# A minibinder against ribosomal protein eL18

The target was large ribosomal subunit protein eL18 from a Candidatus Bathyarchaeota archaeon.

Target sequence: MLVKKTNPQLIELVKILQKASRKNCAPIWSAILQSLLKPRKHMARVNVGRIARVTRGGDTVAVPGKVLGSGKINHQITVAALGFSSTAVKRITSTGGRCITIGKLLEENPRGNHVKIIR

Starting binder: DLEYIAYRYYREYRRLRRRYRQFPAGFRDFRIFYRAFRSFLAYERALENGEIEEEDEEEEEEEYMSLEDAFYLLRYYFEEILALVEEAEQ

Here is the predicted structure of the unmutated complex.
Amino acid sequence: MLVKKTNPQLIELVKILQKASRKNCAPIWSAILQSLLKPRKHMARVNVGRIARVTRGGDTVAVPGKVLGSGKINHQITVAALGFSSTAVKRITSTGGRCITIGKLLEENPRGNHVKIIR
Amino acid sequence: DLEYIAYRYYREYRRLRRRYRQFPAGFRDFRIFYRAFRSFLAYERALENGEIEEEDEEEEEEEYMSLEDAFYLLRYYFEEILALVEEAEQ
């Protein structure tokens, strides 16, 4: 794999998460940050089916990595991640759910209430 | 050499921490990112030594931290310490 330049979007996310963790007394953002501060072999790759098995309708989850489309989901959830496959977006949104960025999740829910971390 | 530069930051951080005890959060931030940088460096060295194997997936599709990202963050938080120290000296 070729060494590439820094990723400004990821760097900014890390800075925002660190600030939010301290400012809001919200350890959820520190936990997400810790998951992101790991080498690539630790990047989460989570299929929709696994998310479905551990969630219920109305849940909000954070995946510190990529959400993949394998499996089935029949209830509405909000999923925040670094990325989504096109199949994952289709399956999540078909149930009325949302696919958002982790930055958007932080903006909408600064205190991190009722967010599950899935990896 | 990123490791040498990071080590210089770490030595200066230790010196400043002893002298400027009023900024514990800034020093804690640096320590978090120094540890992260060290783990990324160890990973890169394991790849170079053949101790682990890297898949040939396109990296543009994966949103993950690189060694360069970890170094950038380490430098950023080191510079935050320097700014606090400079402000305190005025």

All structures were computed, and each verdict on whether binding rose, fell or held was a prediction rather than a measurement.

## The binder's loop and flanking helices

Step 1 changed the starting binder, the first baseline, at four positions: Asp29 to Gln, Phe40 to Met, Glu59 to Phe and Tyr76 to His. Asp29 had engaged target Gln18 and Arg22, Phe40 target Leu37 through Pro39, and Tyr76 target Lys15; Glu59 had no stable partner. Computed binding held level, so the baseline stayed. The binder shifted, and Phe59 settled around target Met43 and Arg45, perhaps offsetting the lost salt bridge to target Arg22.

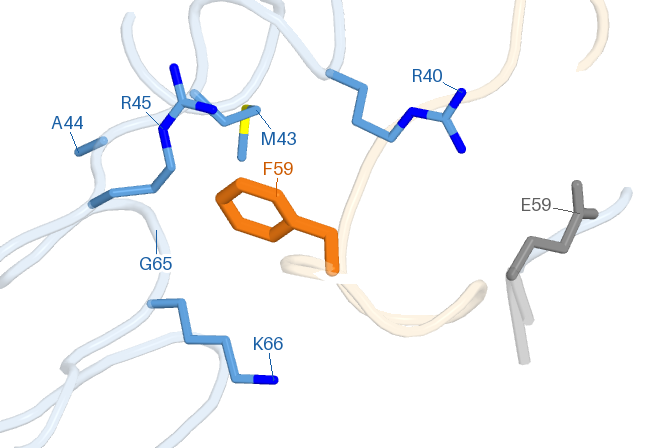
Glu59 to Phe near target Arg40, Met43, Arg45 and Lys66, overlaid with the old side chain gray, the new one orange and target residues blue. Dashes in these pictures mark polar contacts in a single prediction; the description keeps to bonds found in a majority of the models.

Step 2 made Glu54 to Asp, Glu63 to Leu and Tyr72 to Glu. These positions had respectively paired with target Arg40, grazed target Leu82 and rested on target Ile11. A predicted gain made this the baseline. Leu63 packed against target Lys66 and Leu82, while the other two kept their partners. Leucine probably suited that partly nonpolar patch better than a carboxylate, although no mutation was tested alone.

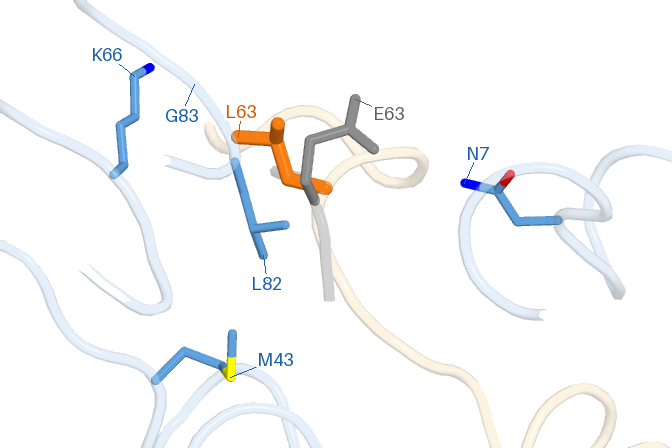
Glu63 to Leu beside target Met43, Lys66 and Leu82.

Step 3 tried Tyr43 to Phe, Glu62 to Lys and Leu73 to Ala. Tyr43 had lain on target Pro39 and Lys41, Glu62 had a backbone hydrogen bond with target Asn7, and Leu73 had covered target Ile11, Val14 and Lys15. Computed binding went down sharply. The binder moved, and all three positions lost contact, as did its Asp29. Alanine was probably too short to cover the target's hydrophobic helix face.

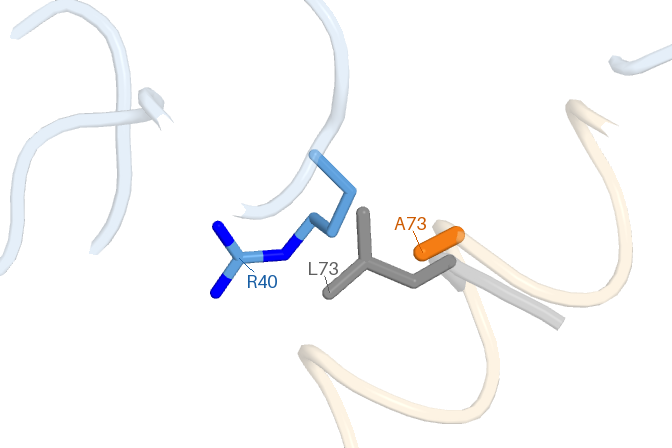
Leu73 to Ala in an overlay, with target Arg40.

Step 4 combined Asp29 to Gln, Asp54 to Glu and Tyr64 to Phe. The aspartates had formed salt bridges with target Arg22 and Arg40, respectively, and Tyr64 had packed on target Arg40 and Met43. The modelled interaction got weaker. Glu54 and Phe64 kept their contacts, but Gln29 traded its salt bridge for a hydrogen bond, and binder Ser66 released the backbone of target Lys5. The missing charge or tyrosine hydroxyl may have mattered.

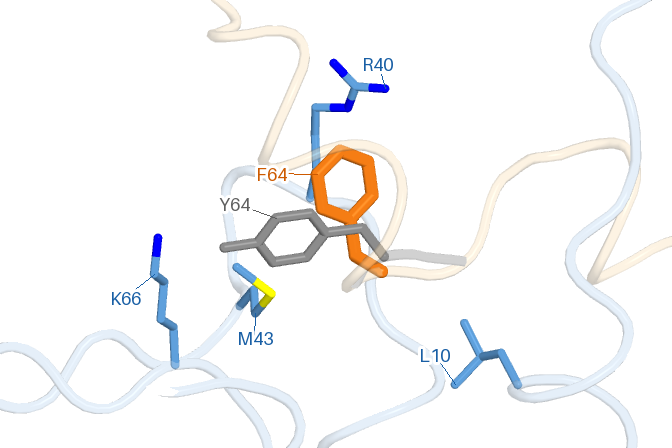
Tyr64 to Phe beside target Arg40 and Met43.

## Around target Leu37 and Pro39

Step 5 introduced Phe33 to Leu, Phe40 to Ala and Asp54 to Ser. Both rings had touched target Leu37, with Phe33 also reaching target Val14, while Asp54 had paired with target Arg40. The predicted loss was large, and no reliable binding mode emerged. Shrinking two rings while removing a charge probably took away too much support.

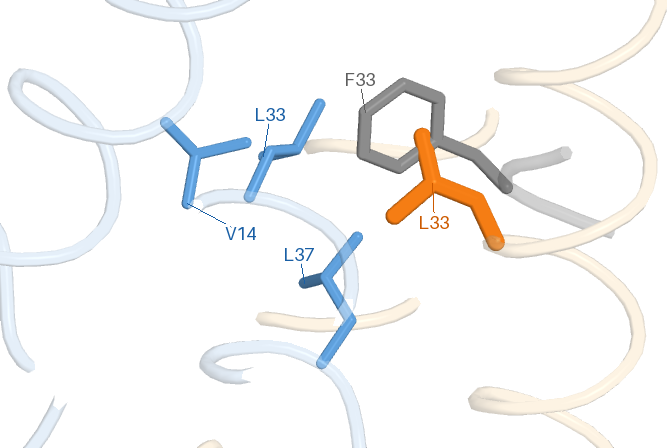
Phe33 to Leu near target Val14, Leu33 and Leu37.

In step 6 the mutations were Tyr43 to Phe, Asp56 to Glu and Glu61 to Asp. Tyr43 had contacted target Pro39 and Lys41, Asp56 had paired with target Arg45, and Glu61 had brushed target Arg40. Predicted binding was essentially unchanged, and the baseline stood. Phe43 preserved the packing while both acids disengaged. Apparently this hydroxyl and salt bridge were dispensable, which pointed to the other mutations in step 3.

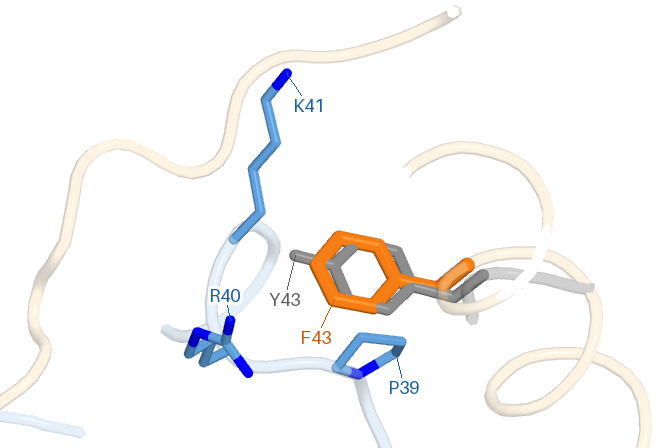
Tyr43 to Phe beside target Pro39, Arg40 and Lys41.

Step 7 made Ala25 to Leu, Phe40 to Tyr, Asp56 to Tyr and Glu61 to Trp. Ala25 and Glu61 had skimmed target Arg22 and Arg40, respectively; Phe40 had covered target Leu37 through Pro39, and Asp56 had paired with target Arg45. Computed binding fell steeply, leaving the binder's placement uncertain. Added bulk and two fewer acids plausibly suited this basic surface poorly.

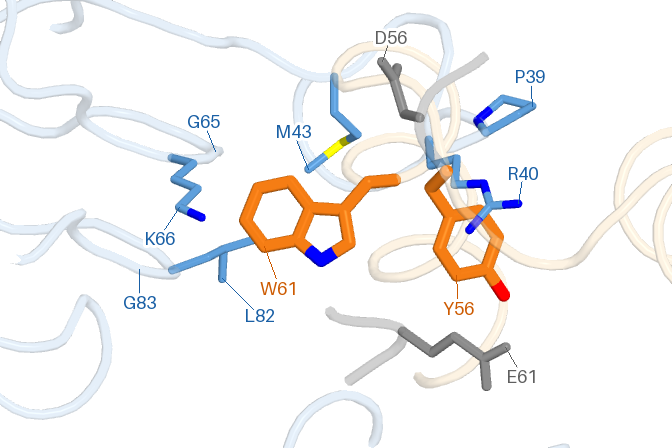
Glu61 to Trp and Asp56 to Tyr, overlaid near target Arg40, Met43 and Lys66.

## The target's N-terminal region and nearby patches

Step 8 tested Ala36 to Arg, Tyr64 to Leu and Glu72 to Arg, at positions that had touched target Leu37, Arg40 with Met43, and Ile11, respectively. The modelled interaction became much weaker. Both arginines still made contact, but Leu64 moved to target Lys41, and binder Asp54 lost its salt bridge to target Arg40. Losing the ring and adding positive charge against a basic target may both have hurt.

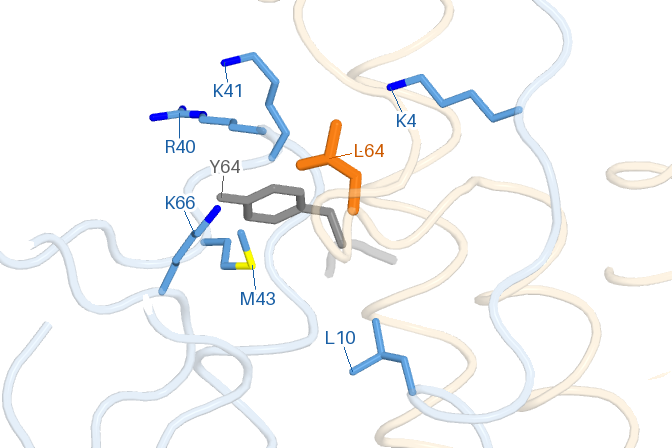
Tyr64 to Leu near target Arg40, Lys41 and Met43.

Step 9 brought Phe40 to Leu, Tyr64 to Ile and Asp69 to Leu. The rings had lain along the target's Leu37 to Met43 stretch. Asp69 had touched target Thr6 and Ile11 and hydrogen-bonded to the backbone of target Asn7. A large predicted loss followed, without a dependable complex. Leucine's side chain could not accept that hydrogen bond, one possible cause among three.

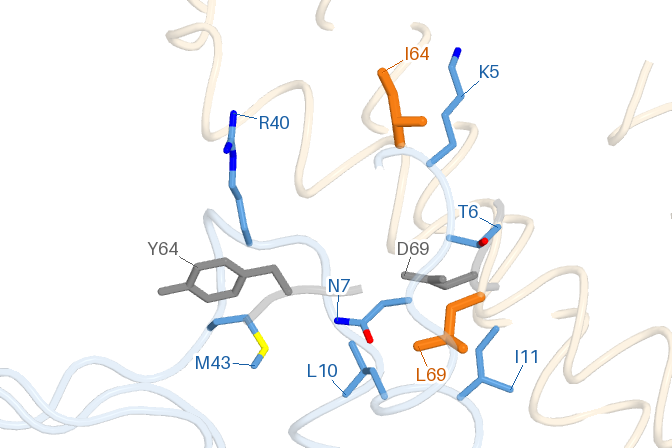
Asp69 to Leu and Tyr64 to Ile, overlaid near target Thr6, Asn7, Arg40 and Met43.

Step 10 made Phe40 to Ile, Glu68 to Trp and Tyr76 to Glu. Their respective target partners had been Leu37 through Pro39, Lys5 and Lys15. Computed binding went down. Ile40 retained only target Pro39, Trp68 reached target Lys4, and Glu76 formed a salt bridge with target Lys15. New charge pairs apparently did not repay the lost packing.

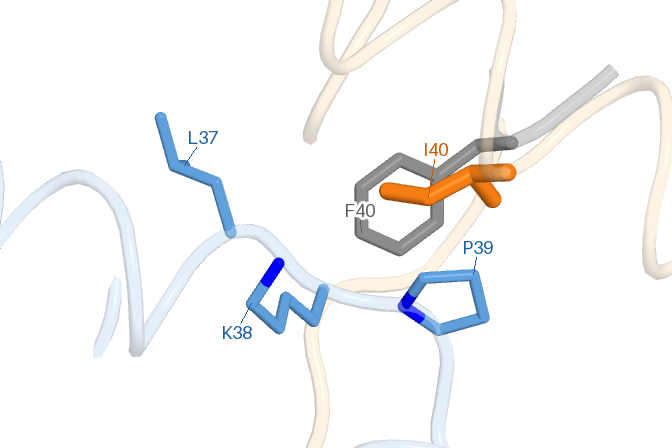
Phe40 to Ile beside target Leu37, Lys38 and Pro39.

Step 11 comprised Asp56 to Glu, Glu59 to Ser and Glu68 to Lys. Asp56 had paired with target Arg45, Glu59 had been free, and Glu68 had touched target Lys5. There was no appreciable predicted change, so the baseline remained. The mutated residues made almost no contact, but the binder shifted and its Glu62 took over target Arg45. The loop's acids seemed able to substitute for one another.

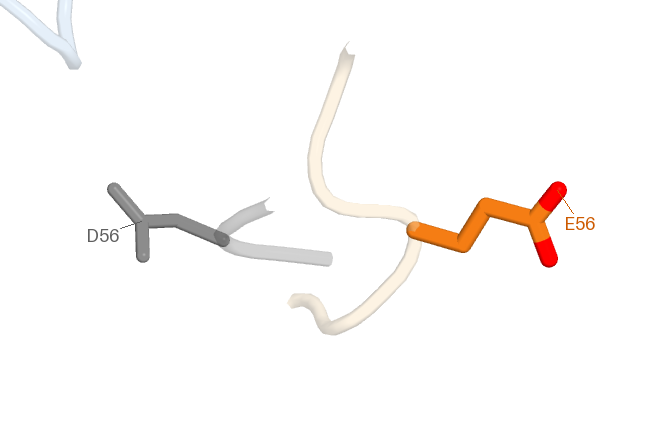
Asp56 to Glu in an overlay, with no target residue near enough to draw.

Step 12 tried Glu53 to Arg, Met65 to Leu, Asp69 to Pro and Tyr76 to Leu. Glu53 had grazed target Lys41, Met65 had covered target Leu10 and Leu37, Asp69 had held the target Asn7 backbone, and Tyr76 had touched target Lys15. The modelled interaction weakened greatly, and no trustworthy arrangement was found. Proline removed a hydrogen-bonding side chain and may have distorted the binder's third helix.

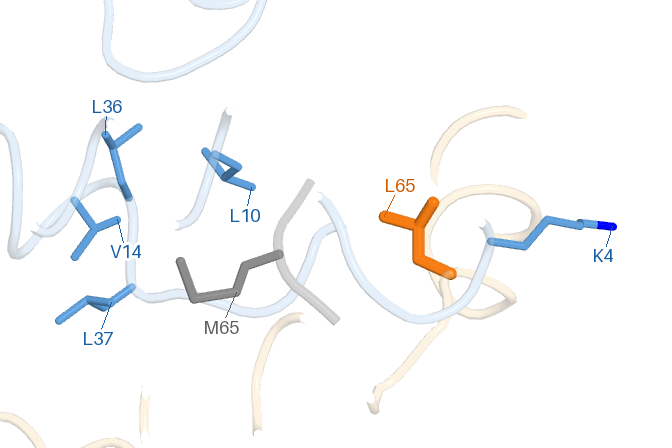
Met65 to Leu, overlaid near target Leu10, Val14 and Leu37.

Step 13 made Asp29 to Asn, Phe33 to Leu and Asp69 to Ser. Their respective target partners had included Gln18 and Arg22, Val14 and Leu37, and Thr6, Asn7 and Ile11. Here the predicted loss was severe. Each replacement kept just one of these: target Gln18, Leu37 and Ile11, in order. Even modest substitutions evidently could not reproduce the original charge and reach.

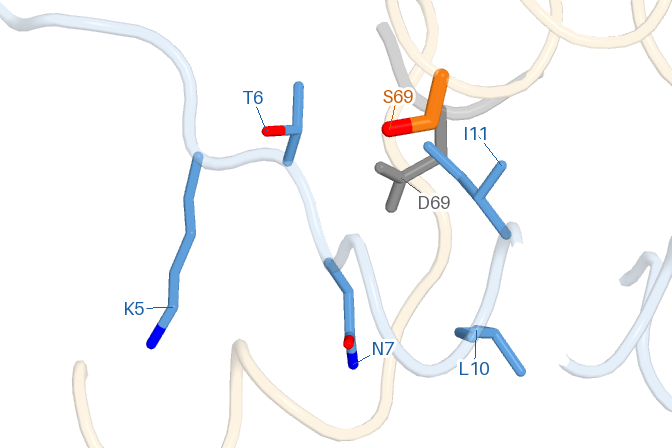
Asp69 to Ser near target Thr6, Asn7 and Ile11.

Step 14 introduced Phe33 to Tyr, Glu68 to Trp and Asp69 to Tyr. Phe33 had covered target Val14 and Leu37, and the acids had contacted target Lys5 through Asn7. Computed binding dropped far, with no convincing docked structure. A hydroxyl on the hydrophobic patch or a ring replacing the compact Asp69 could have been responsible.

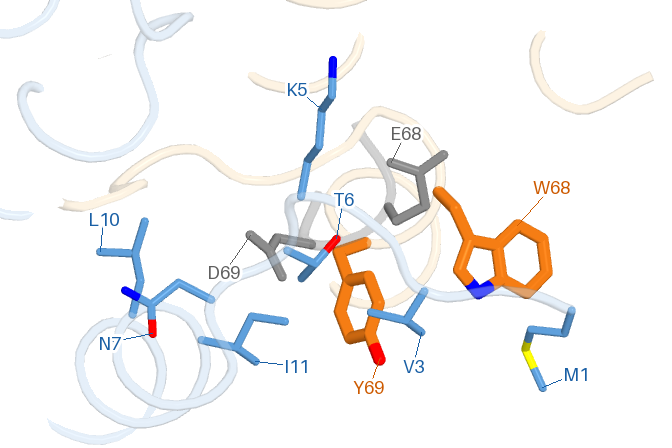
Asp69 to Tyr and Glu68 to Trp near target Lys5, Thr6 and Asn7.

## The binder's second helix and adjoining loop

Step 15 combined Phe40 to Asn, Glu44 to Tyr, Met65 to Leu and Glu68 to Tyr. Phe40 had covered target Leu37 through Pro39, Glu44 had lacked a partner, Met65 had touched target Leu10 and Leu37, and Glu68 target Lys5. The modelled interaction got stronger, and all four entered the baseline. Asn40 hydrogen-bonded to the backbone of target Leu37, Leu65 preserved methionine's contacts, and Tyr44 and Tyr68 reached target Leu2 and Thr6, respectively. A specific polar bond and broader packing probably shared the credit.

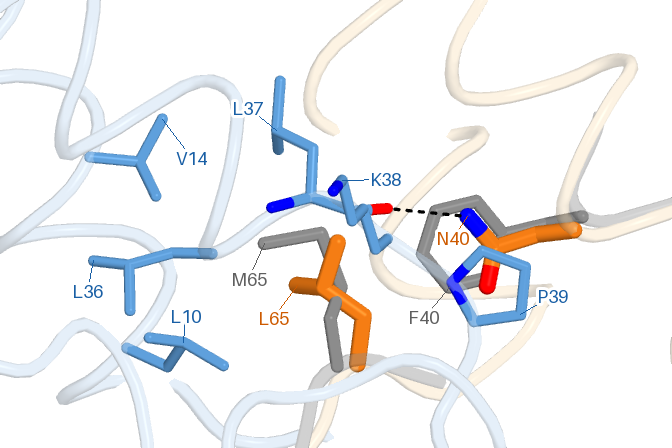
Phe40 to Asn and Met65 to Leu near target Leu10, Leu37 and Pro39.

Step 16 made Asn40 to Phe, Tyr43 to Asp and Tyr44 to Glu. Asn40 had bonded to target Leu37, Tyr43 had spanned target Pro39 through Lys41, and Tyr44 had touched target Leu2. The outcome was a large predicted loss. Phe40 recovered its earlier packing, Asp43 kept only target Pro39, and Glu44 disengaged. Since the other two mutations restored earlier residues, losing the ring at 43 was a likely contributor.

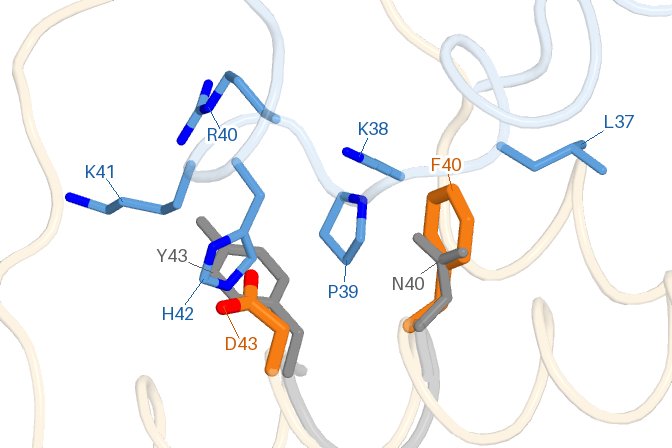
Asn40 to Phe and Tyr43 to Asp along target Leu37 through Lys41.

Step 17 tested Gly26 to Leu, Ala36 to Arg, Leu63 to Phe and Leu65 to Ala. Gly26 had brushed target Arg22, Leu63 had touched target Leu82, and Ala36 and Leu65 had shared target Leu37. Computed binding went far down, and the binder could not be placed reliably. Crowding at 36 and a gap at 65 may have spoiled the fit around target Leu37.

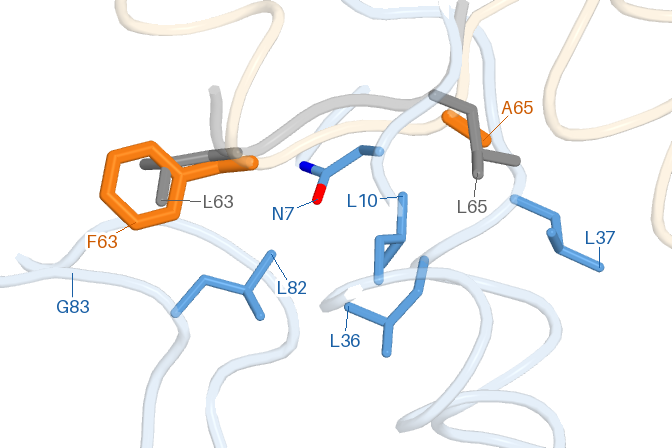
Leu63 to Phe and Leu65 to Ala, with target Leu10, Leu37 and Leu82.

Step 18 made Leu47 to Tyr, Glu57 to Trp, Leu63 to Trp and Tyr64 to Phe. Leu47 had been free, Glu57 had grazed target Arg45, and Leu63 had touched target Leu82. Tyr64 had packed on target Arg40 and Met43 and hydrogen-bonded to target Arg45. The modelled interaction ended up far weaker. Yet Trp57 engaged target Arg40, and Trp63 spread over target Lys66, Leu82 and Gly83. Phe64 lost the hydrogen bond, but the contacts did not fully explain the decline.

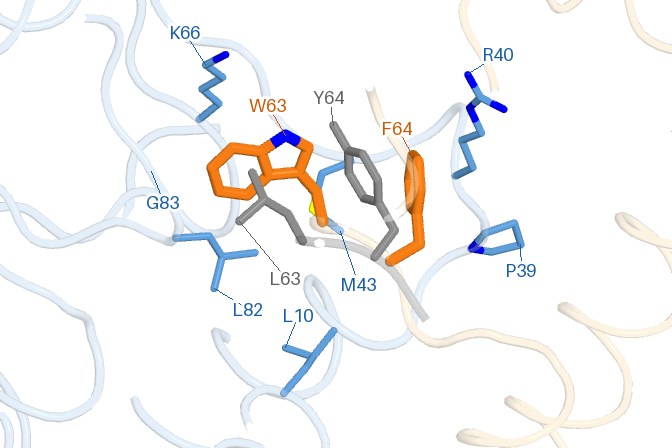
Tyr64 to Phe and Leu63 to Trp near target Arg40, Met43 and Leu82.

Step 19 changed Asp54 to Asn, Asp56 to Gly and Glu62 to Gly. Asp54 had paired with target Arg40, Asp56 had no lasting contact, and Glu62 had a backbone hydrogen bond with target Asn7. Computed binding went up, and the baseline adopted all three. Gly62 kept that bond, Asn54 and Gly56 only skimmed target Arg40, and binder Tyr64 now hydrogen-bonded to it. Glycine may have let the loop settle more comfortably, though the contacts offered no clear explanation.

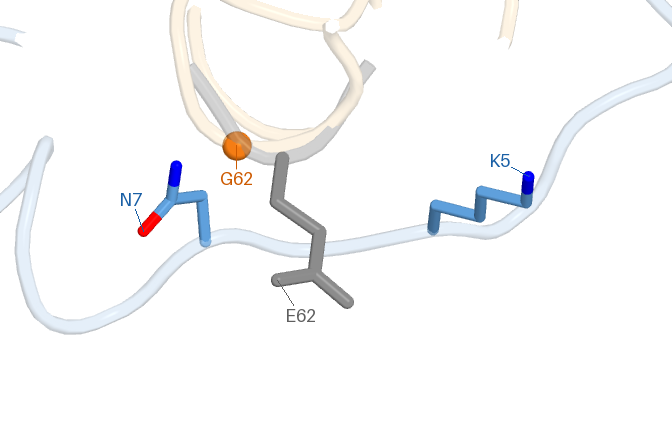
Glu62 to Gly beside target Lys5 and Asn7.

## What the predictions favored on eL18

The best design carried the mutations of steps 2, 15 and 19, with a confidently modelled interface and a large predicted gain over the start.

Final binder: DLEYIAYRYYREYRRLRRRYRQFPAGFRDFRIFYRAFRSNLAYYRALENGEIENEGEEEEEGLYLSLYDAFELLRYYFEEILALVEEAEQ

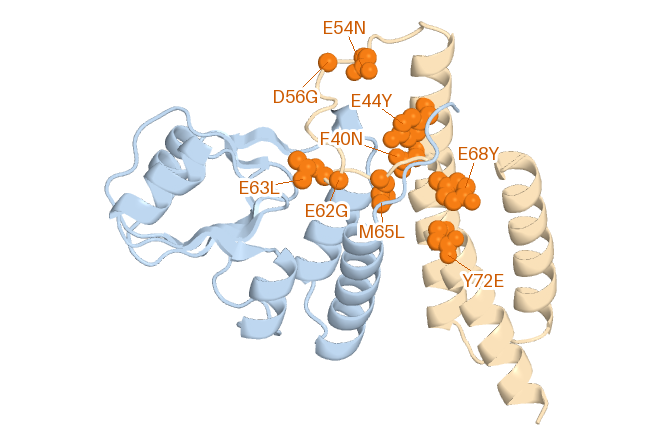
The final complex, with the target pale blue, the binder pale orange and side chains differing from the start as orange spheres.

Because mutations came in groups, each positional preference remained an inference. The predictions favored hydrophobic cover for target Leu10, Ile11, Val14 and Leu37, supplied by binder Phe33, a small Ala36, Leu65 and Leu73. They also favored a ring at binder position 43 over target Pro39, and binder Leu63 against target Leu82.

The favored polar contacts were precise. Binder Asp69 and Asn40 bonded to the target backbone at Asn7 and Leu37, binder Asp29 engaged target Gln18 and Arg22, and binder Tyr64 offered both ring and hydroxyl to target Arg40. Several loop acids, by contrast, appeared expendable despite the target's positive charge.

The changes to avoid, as judged by predicted binding, were replacing binder Phe33, Tyr64 or Asp69, trimming its Leu65 or Leu73 to alanine, adding arginines at the interface, and loading its loop with several bulky rings.